# Side-chain swaps in a nanobody against a RelE/ParE family toxin

A methionine on a β-strand, with its backbone open to hydrogen bonding and its side chain beside a hydrophobic helix face, marks the site studied here. The target is a type II toxin-antitoxin system RelE/ParE family toxin from Flavobacteriaceae, and the binder is a 126-residue nanobody. All structures and binding outcomes described here come from computation, not measurement.

Target sequence: MGFKVLMLREAVVELHVAECYFASKNLSREFLNDFARQLQFLKTTPYSFQVRYRGIRTLNFEQFNYSIHYKVDEEEVVIYRILNQRQNF

Starting nanobody: EVQLLESGGGLVQAGDSLRLSCAASGRTSSILIMGWFRQAPGKEREFVAAINRSGGSTYYADSVKGRFTISRDNAKNTVYLQMNSLKPEDTAIYYCAASDVEFSGGDEFSYLYNYWGQGTQVTVSS

Here is the predicted structure of the unmutated complex.
């Protein structure tokens, strides 16, 4: 039917920090809308995105240089990190 | 898709108790966290309490700890907020909120909740 999504504490903090940064630029709504679109893919088609290491997959934001780092276990998606794409290397 | 309907608000005296209810309908199986926020006139919306589905874990704002209790009845898809020892400062519109994502920490961040009710007024006179 769909995948249950859990955001771990580190990812929640990282999203909040990014949200605060974009709020200072009047872009918080656009940033959070982008996150919501990516989250919808994780709820429906989480296997569609590239595996990077040890089963960890990444899903890029559409309009912002951020990526969601996550793992899929059975019918559950666990979001570990939400990072600026340049920090991914 | 998910609708939230608050009830139980009203006018009470300081020191009184009041119980709010939030009934969820629609795709309720997708709801993983429910909570309450409140907004006084001219002030920012603030977090009150939240309860997750899977663990029954509860979280409270410091301003209501020890006075308010959040609980849920999964059979009715309903969350309750028992408000005891009410103060004039508790006067606000109380909003039920829900999320279809579980999160570890950050319960106070309203942008993590994607379903919202229309609110119920609580007025506490001195």
């Amino acid at each position: 039917m769909g995948f249950k999504v859990l955001m771990l504490r580190e990812a929640v903090v990282e999203l909040h920090v990014a949200e605060c940064y974009f709020a200072s630029k009047n872009l918080s709504r656009e940033f959070l809308n982008d996150f919501a679109r990516q989250l919808q893919f994780l709820k429906t088609t989480p296997y569609s995105f590239q595996v990077r290491y040890r089963g960890i997959r990444t899903l890029n934001f559409e309009q912002f240089n951020y990526s969601i780092h996550y793992k899929v276990d059975e019918e559950e998606v666990v979001i570990y990190r939400i990072l600026n794409q340049r920090q991914n290397f | 898709e998910v609708q939230l309907l608050e009830s139980g608000g009203g006018l009470v005296q300081a020191g009184d108790s009041l119980r709010l209810s939030c009934a969820a309908s629609g795709r309720t199986s997708s709801i993983l966290i429910m909570g309450w926020f409140r907004q006084a006139p001219g002030k920012e919306r603030e977090f009150v309490a939240a309860i997750n589905r899977s663990g029954g874990s509860t979280y409270y704002a410091d301003s209501v700890k020890g006075r308010f209790t959040i609980s849920r009845d999964n059979a009715k898809n309903t969350v309750y907020l028992q408000m005891n020892s009410l103060k004039p400062e508790d006067t606000a519109i109380y909003y039920c909120a829900a999320s279809d994502v579980e999160f570890s920490g950050g319960d106070e961040f309203s942008y993590l909740y994607n379903y919202w009710g229309q609110g119920t007024q609580v007025t506490v006179s001195s």

Numbering is sequential along each chain and follows no antibody scheme. The starting design binds in the model through CDR3. Its Glu102 forms backbone hydrogen bonds with target Val5 and Met7, as Ser104 does with Met7. Binder Asp100 makes a salt bridge with target Lys43, while Val101, Phe109 and Tyr111 cover hydrophobic surface. Each mutant is built on and compared with the template, the best design up to that point, and every swap is in the binder.

## The strand around Met7

The swap p.Ser104Leu gives a large predicted loss. Ser104 bonds to the backbone of target Met7 and rests against Leu8 and Arg9, whereas the leucine mutant cannot be placed reliably on the target. A branched, nonpolar side chain may suit this spot beside Arg9 poorly, but no contacts are available to support that idea.

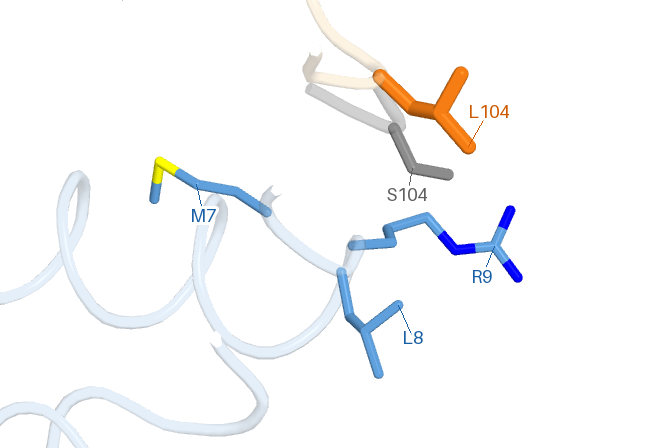
The swap p.Ser104Leu near target Met7, Leu8 and Arg9, with the old side chain in gray, the new one in orange and target residues in blue. In every panel, a dashed line is a polar contact in that particular model; some don't hold up in repeat predictions, and the text doesn't count them.

Together, p.Ser54Arg and p.Val101Ile are predicted to strengthen binding. In CDR2, Ser54 has no lasting contact, while arginine reaches target Glu76 and forms a salt bridge. Ile101 meets the same target residues as valine (Val5, Met7 and Leu39) with slightly more hydrophobic bulk. Either swap could contribute, and both enter the template.

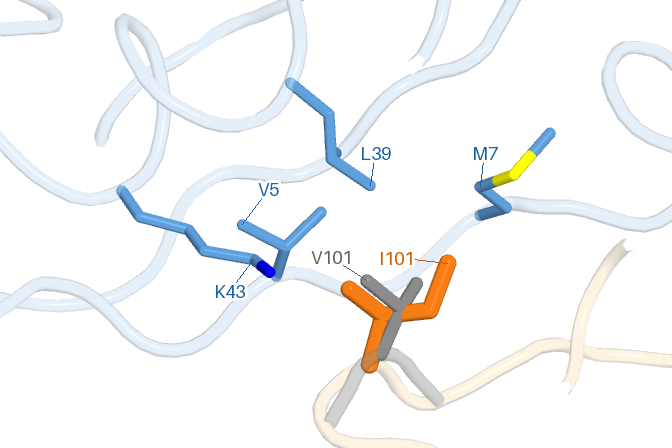
The swap p.Val101Ile with target Val5, Met7, Leu39 and Lys43.

The mutant carrying p.Ser104Arg ranks better. Arginine preserves serine's backbone bond to target Met7 and its contacts with Leu8 and Arg9, and it adds Leu6. Its long, flexible stem probably lies along the strand while the charged tip stays hydrated, which leucine cannot imitate. Arg104 is carried forward.

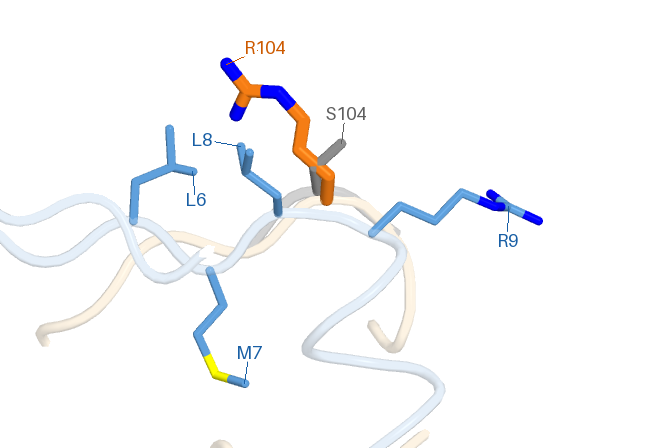
The swap p.Ser104Arg with target Leu6, Met7, Leu8 and Arg9.

Combining p.Ile101Val with p.Arg104His leaves the ranking about the same. Valine again sits against target Val5, Met7 and Leu39, and histidine reproduces arginine's contacts, including Leu6 and the Met7 backbone bond. Unless the swaps offset each other, neither the extra carbon at 101 nor a full positive charge at 104 appears essential. The template keeps Ile101 and Arg104.

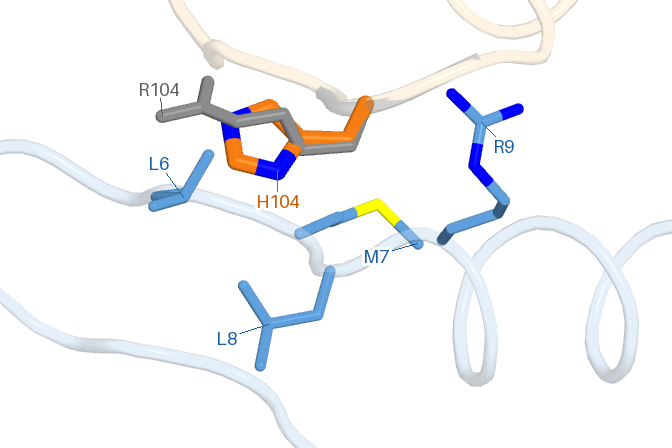
The swap p.Arg104His with target Leu6, Met7, Leu8 and Arg9.

## The helix face and the flanking contacts

A mutant with p.Arg54Tyr and p.Phe109Ser is far inferior by the score. Tyr54 gives up the salt bridge to target Glu76 and finds no stable partner. Phe109 covers Val12 and His16 on the target helix, but serine only grazes His16. Binder Glu102 also moves away from the like charge of Glu76, a relief that evidently does not offset the two losses.

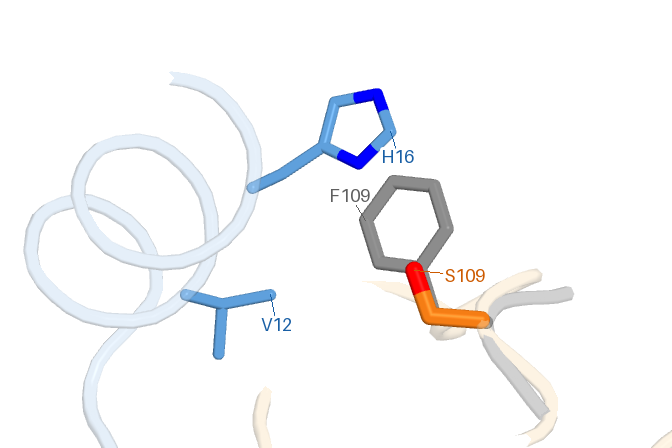
The swap p.Phe109Ser with target Val12 and His16.

On its own, p.Phe103Arg is predicted to weaken binding greatly. Both side chains make only marginal contact with target Leu6, Met7 and Val12, so the visible damage lies elsewhere. Binder Arg54 loses its salt bridge to Glu76, and Arg104 loses both Leu6 and its backbone bond to Met7. This suggests that Phe103 helps hold the loop in its binding shape.

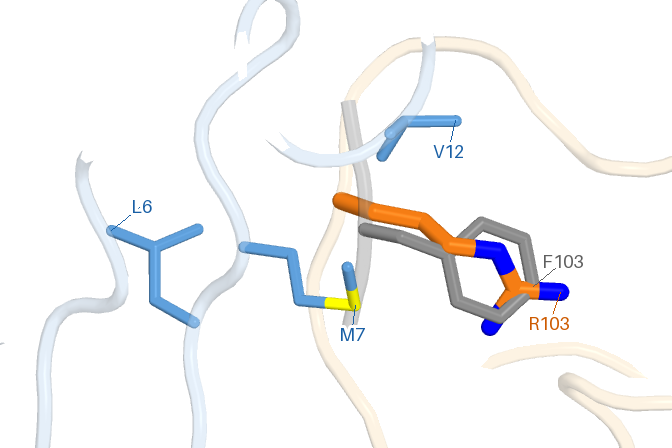
The swap p.Phe103Arg with target Leu6, Met7 and Val12.

The pair p.Asp100Pro and p.Ile101Leu ranks far worse. In the template, Asp100 pairs with target Lys43 and Ile101 fits against Val5, Met7 and Leu39, but the mutant has no dependable bound model. Proline removes the charge and constrains the backbone, and leucine lacks the β-branching that favors an extended strand. Either could be responsible.

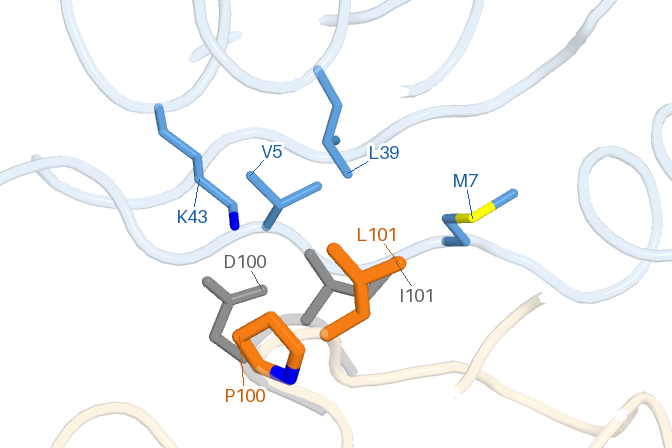
The swaps p.Asp100Pro and p.Ile101Leu with target Val5, Met7, Leu39 and Lys43.

Introducing p.Gly55Asp and p.Phe109Tyr yields a predicted gain. Position 55 in CDR2 makes no persistent contact as either glycine or aspartate. Tyrosine covers target Val12 and His16 just as phenylalanine does, and its hydroxyl shows no new hydrogen bond. The contacts therefore leave the gain unexplained. Both swaps join the template.

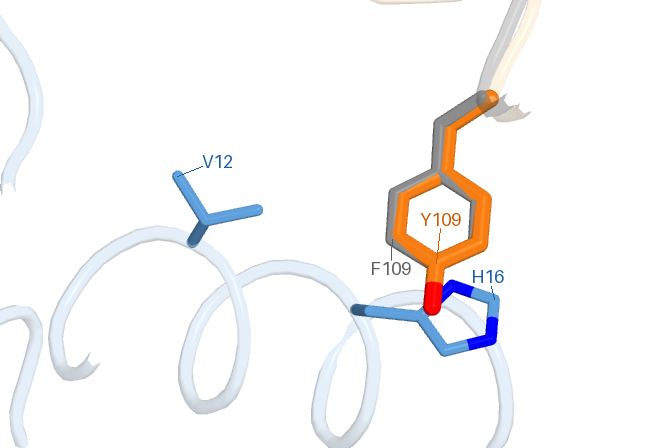
The swap p.Phe109Tyr with target Val12 and His16.

With p.Gly105Asp and p.Tyr109Ser, the predicted loss is large. Gly105 lightly brushes target Arg9 and Val12, and aspartate engages neither, despite the positive charge of Arg9. Serine at 109 again leaves Val12 and hardly reaches His16. Binder Asp107 now contacts Val12 and Arg104 comes away from Arg9, suggesting a loop rearrangement that fails to replace the ring.

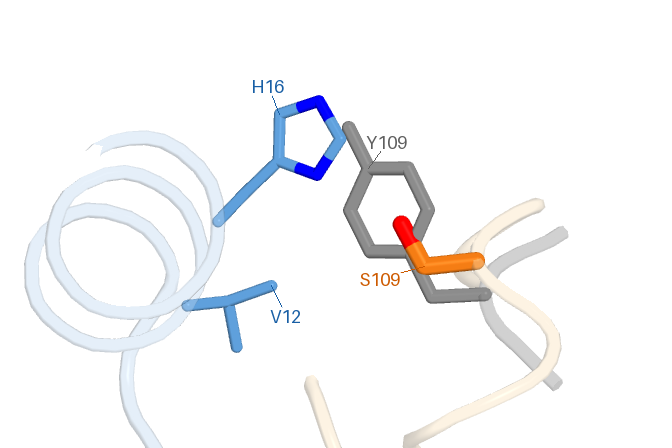
The swap p.Tyr109Ser with target Val12 and His16.

The mutant combining p.Arg104Gln and p.Tyr109Asn ranks worse. Glutamine keeps the bond to target Met7 and adds one to the Arg9 backbone, but loses Leu6. Asparagine touches and hydrogen-bonds to His16 while abandoning Val12, and binder Tyr111 shifts its hydrogen bond to the His16 backbone. The new polar contacts apparently do not repay the lost hydrophobic ones.

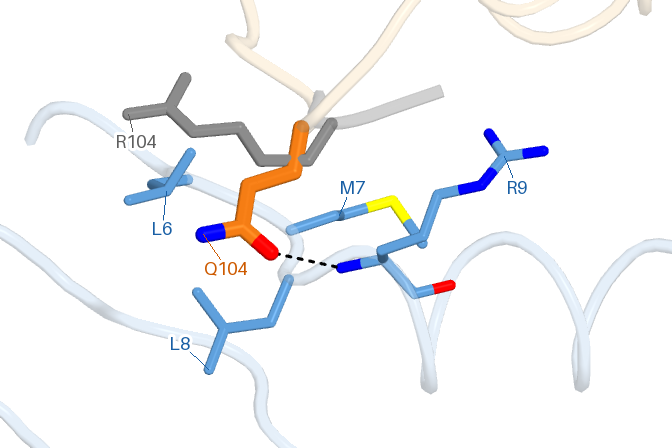
The swap p.Arg104Gln with target Leu6, Met7, Leu8 and Arg9.

Pairing p.Gly106Gln with p.Tyr111Phe is predicted to weaken binding sharply. Tyr111 lies against target Leu15, Glu19 and Leu32 and hydrogen-bonds to His16. Phenylalanine touches both leucines and His16, but loses Glu19 and has no hydroxyl for the bond. Gln106 meets Val12 more fully than glycine does, while binder Arg104 loses Arg9. The missing hydroxyl and a less pliable loop are both plausible causes.

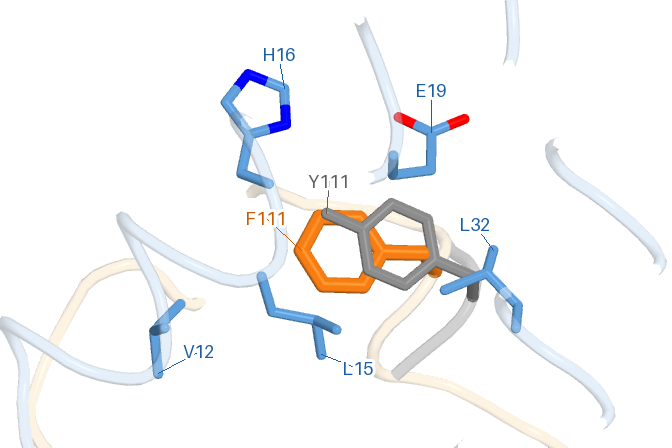
The swap p.Tyr111Phe with target Val12, Leu15, His16, Glu19 and Leu32.

## The strand-facing segment of CDR3 and its surroundings

The swaps p.Glu102Leu and p.Phe103Trp make a mutant that is far inferior by the score. Leu102 retains the backbone bonds to target Val5 and Met7 and the contact with Leu6, and it removes a negative charge from beside Glu76. Trp103, like phenylalanine, only skims Leu6, Met7 and Val12. These contacts do not account for the result.

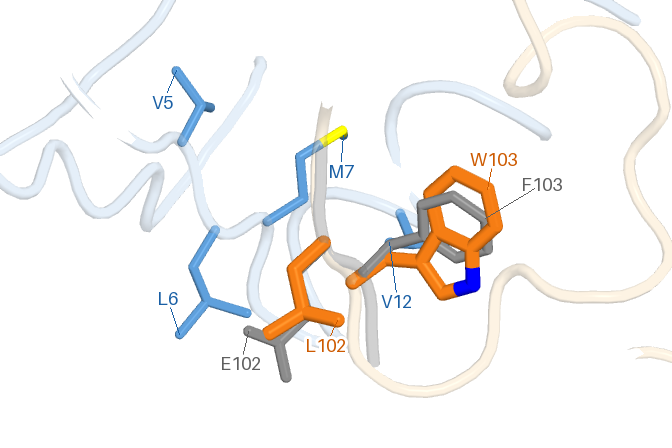
The swaps p.Glu102Leu and p.Phe103Trp with target Val5, Leu6, Met7 and Val12.

A large predicted loss follows p.Glu102Phe with p.Gly106Tyr. In the template, Glu102 pairs with the target strand and Gly106 just reaches Val12, whereas the mutant's placement is too uncertain to assign contacts. Two new rings may crowd the loop, or it may need the backbone freedom of glycine.

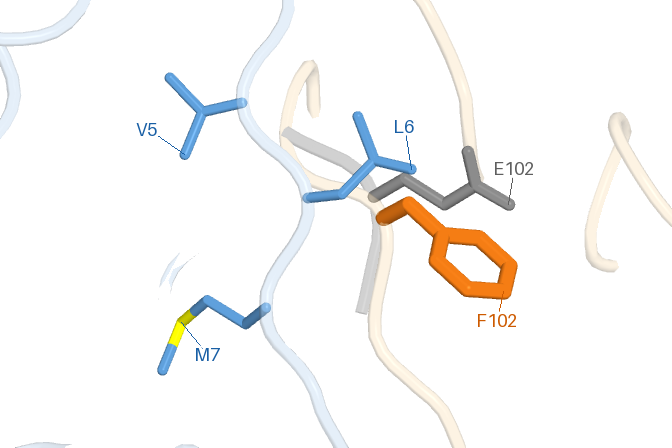
The swap p.Glu102Phe with target Val5, Leu6 and Met7.

The mutant bearing p.Ile101Met and p.Phe103Tyr ranks far worse. Methionine meets target Val5, Met7 and Leu39 as isoleucine does. Tyr103 settles more firmly against Met7 than phenylalanine, though without the faint contacts to Leu6 and Val12, and binder Tyr111 gains contact with His16. So little is lost that the contacts offer no clear explanation.

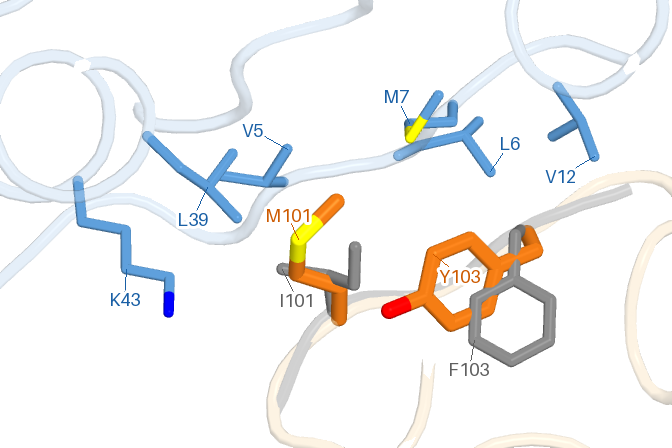
The swaps p.Ile101Met and p.Phe103Tyr with target Val5, Leu6, Met7, Val12, Leu39 and Lys43.

Making p.Leu32Pro in CDR1 and p.Leu112Val in CDR3 is predicted to weaken binding severely. Binder Leu32 grazes target Lys4 and Val5, and Leu112 grazes Met7, Val12 and Leu15. Neither replacement maintains contact, and binder Glu102 moves away from target Glu76. Since the lost contacts are light, the leucines may matter more as supports for the loops.

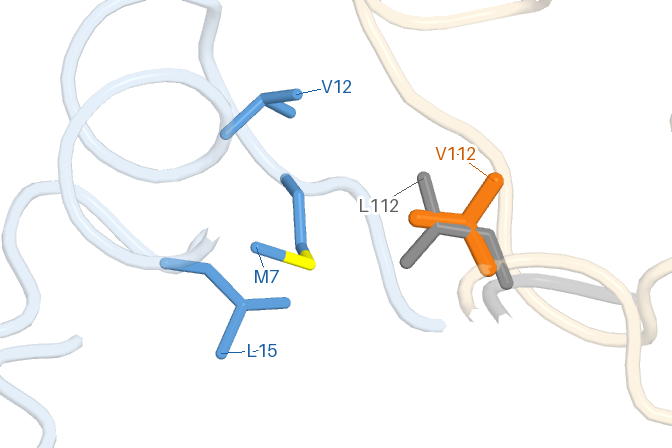
The swap p.Leu112Val with target Met7, Val12 and Leu15.

The single swap p.Phe103Leu produces a large predicted loss. Leucine trades phenylalanine's faint contacts with target Leu6, Met7 and Val12 for a firmer one with Met7 alone. Hydrophobicity is thus not enough at this position. Together with the arginine, tryptophan and tyrosine mutants, this suggests that the loop depends on the particular shape of the phenyl ring.

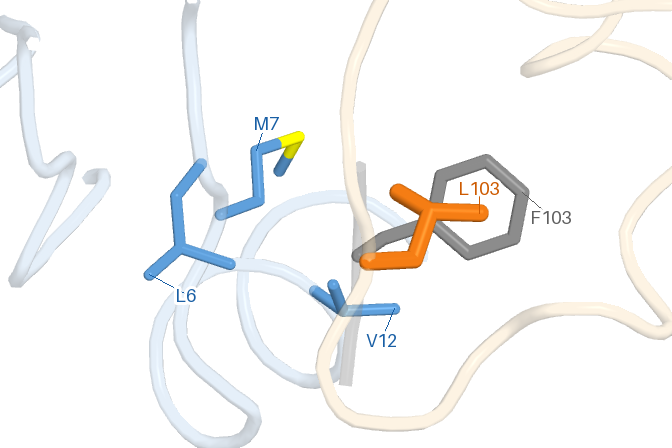
The swap p.Phe103Leu with target Leu6, Met7 and Val12.

## The aromatic contacts around His16

The combination of p.Gly106Arg and p.Tyr109Trp is far inferior by the score. Tryptophan covers target Val12 and His16 as tyrosine does, and binder Tyr111 gains contact with His16. Position 106 exchanges a light touch on Val12 for one on Arg9, bringing like charges near each other. That repulsion, the loss of glycine or the larger ring could each be at fault.

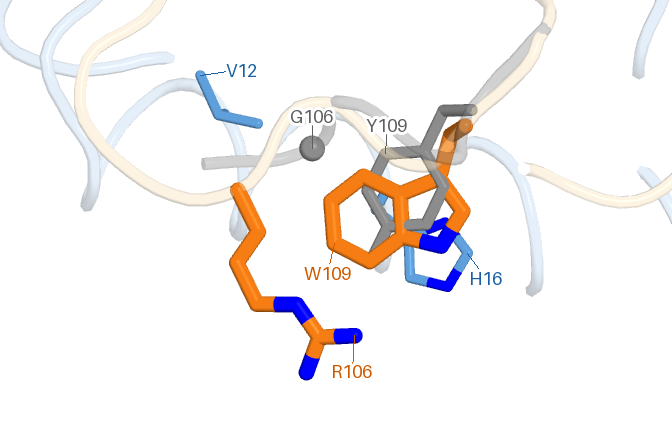
The swaps p.Tyr109Trp and p.Gly106Arg with target Val12 and His16.

With p.Glu102Leu and p.Tyr111Trp, the mutant ranks far worse. Leu102 again preserves the backbone pairing and the contact with target Leu6. Tryptophan lies against target Leu15, His16 and Leu32 but, like phenylalanine, loses Glu19 and the hydrogen bond to His16. The shared pattern points to a role for tyrosine's hydroxyl, although Leu102 also occurs in another low-ranking mutant.

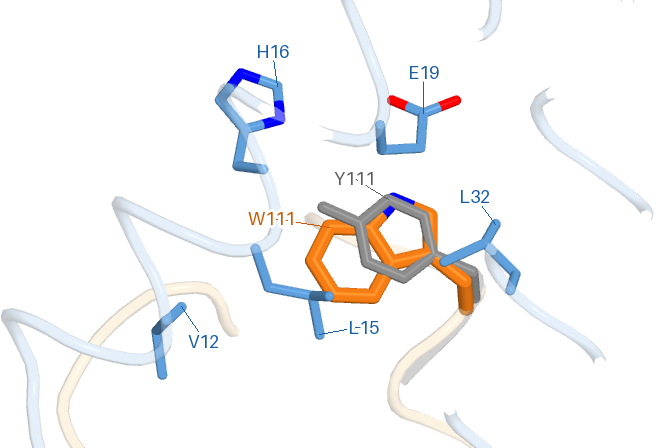
The swap p.Tyr111Trp with target Val12, Leu15, His16, Glu19 and Leu32.

## The resulting interface

The best design carries p.Ser54Arg, p.Gly55Asp, p.Val101Ile, p.Ser104Arg and p.Phe109Tyr. It ranks far better than the starting nanobody, and its interface is predicted with confidence.

Final nanobody: EVQLLESGGGLVQAGDSLRLSCAASGRTSSILIMGWFRQAPGKEREFVAAINRRDGSTYYADSVKGRFTISRDNAKNTVYLQMNSLKPEDTAIYYCAASDIEFRGGDEYSYLYNYWGQGTQVTVSS

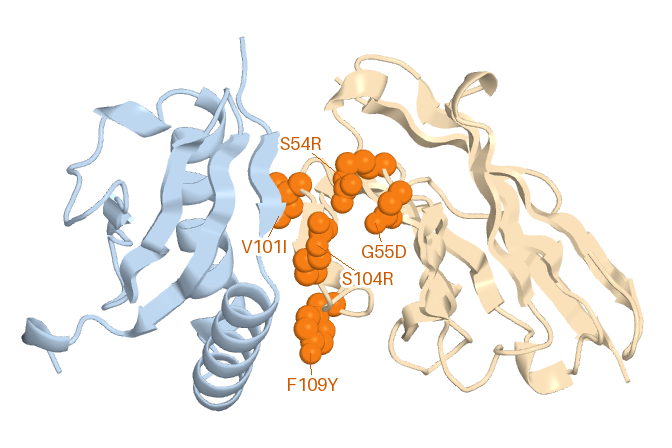
The whole final complex, with the target in pale blue, the binder in pale orange and side chains that differ from the start as orange spheres.

The predictions favor a CDR3 that pairs its backbone with target Val5 and Met7 through binder positions 102 and 104. Asp100 supplies a negative charge for target Lys43, and a β-branched isoleucine or valine at 101 suits the patch of Val5, Met7 and Leu39. Position 104 favors a polar side chain long enough to reach Leu6. Arginine there is the only swap to give a gain by itself, and histidine appears comparable. Glu102 is best retained despite its proximity to Glu76, although its hydrophobic replacements are tested only in pairs. Arg54 can reach Glu76, but that salt bridge is not among the final model's main contacts.

On the helix, the predictions favor tyrosine or phenylalanine at 109 to cover Val12 and His16, and tyrosine at 111 to meet target Leu15, Glu19 and Leu32 while hydrogen-bonding to His16. They argue most directly against leucine at 104 and against replacing Phe103, however slight its contacts. Paired swaps also caution against small polar residues at 109, other rings at 111, proline at 100, and replacing Gly105, Gly106 or the binder's Leu32 and Leu112.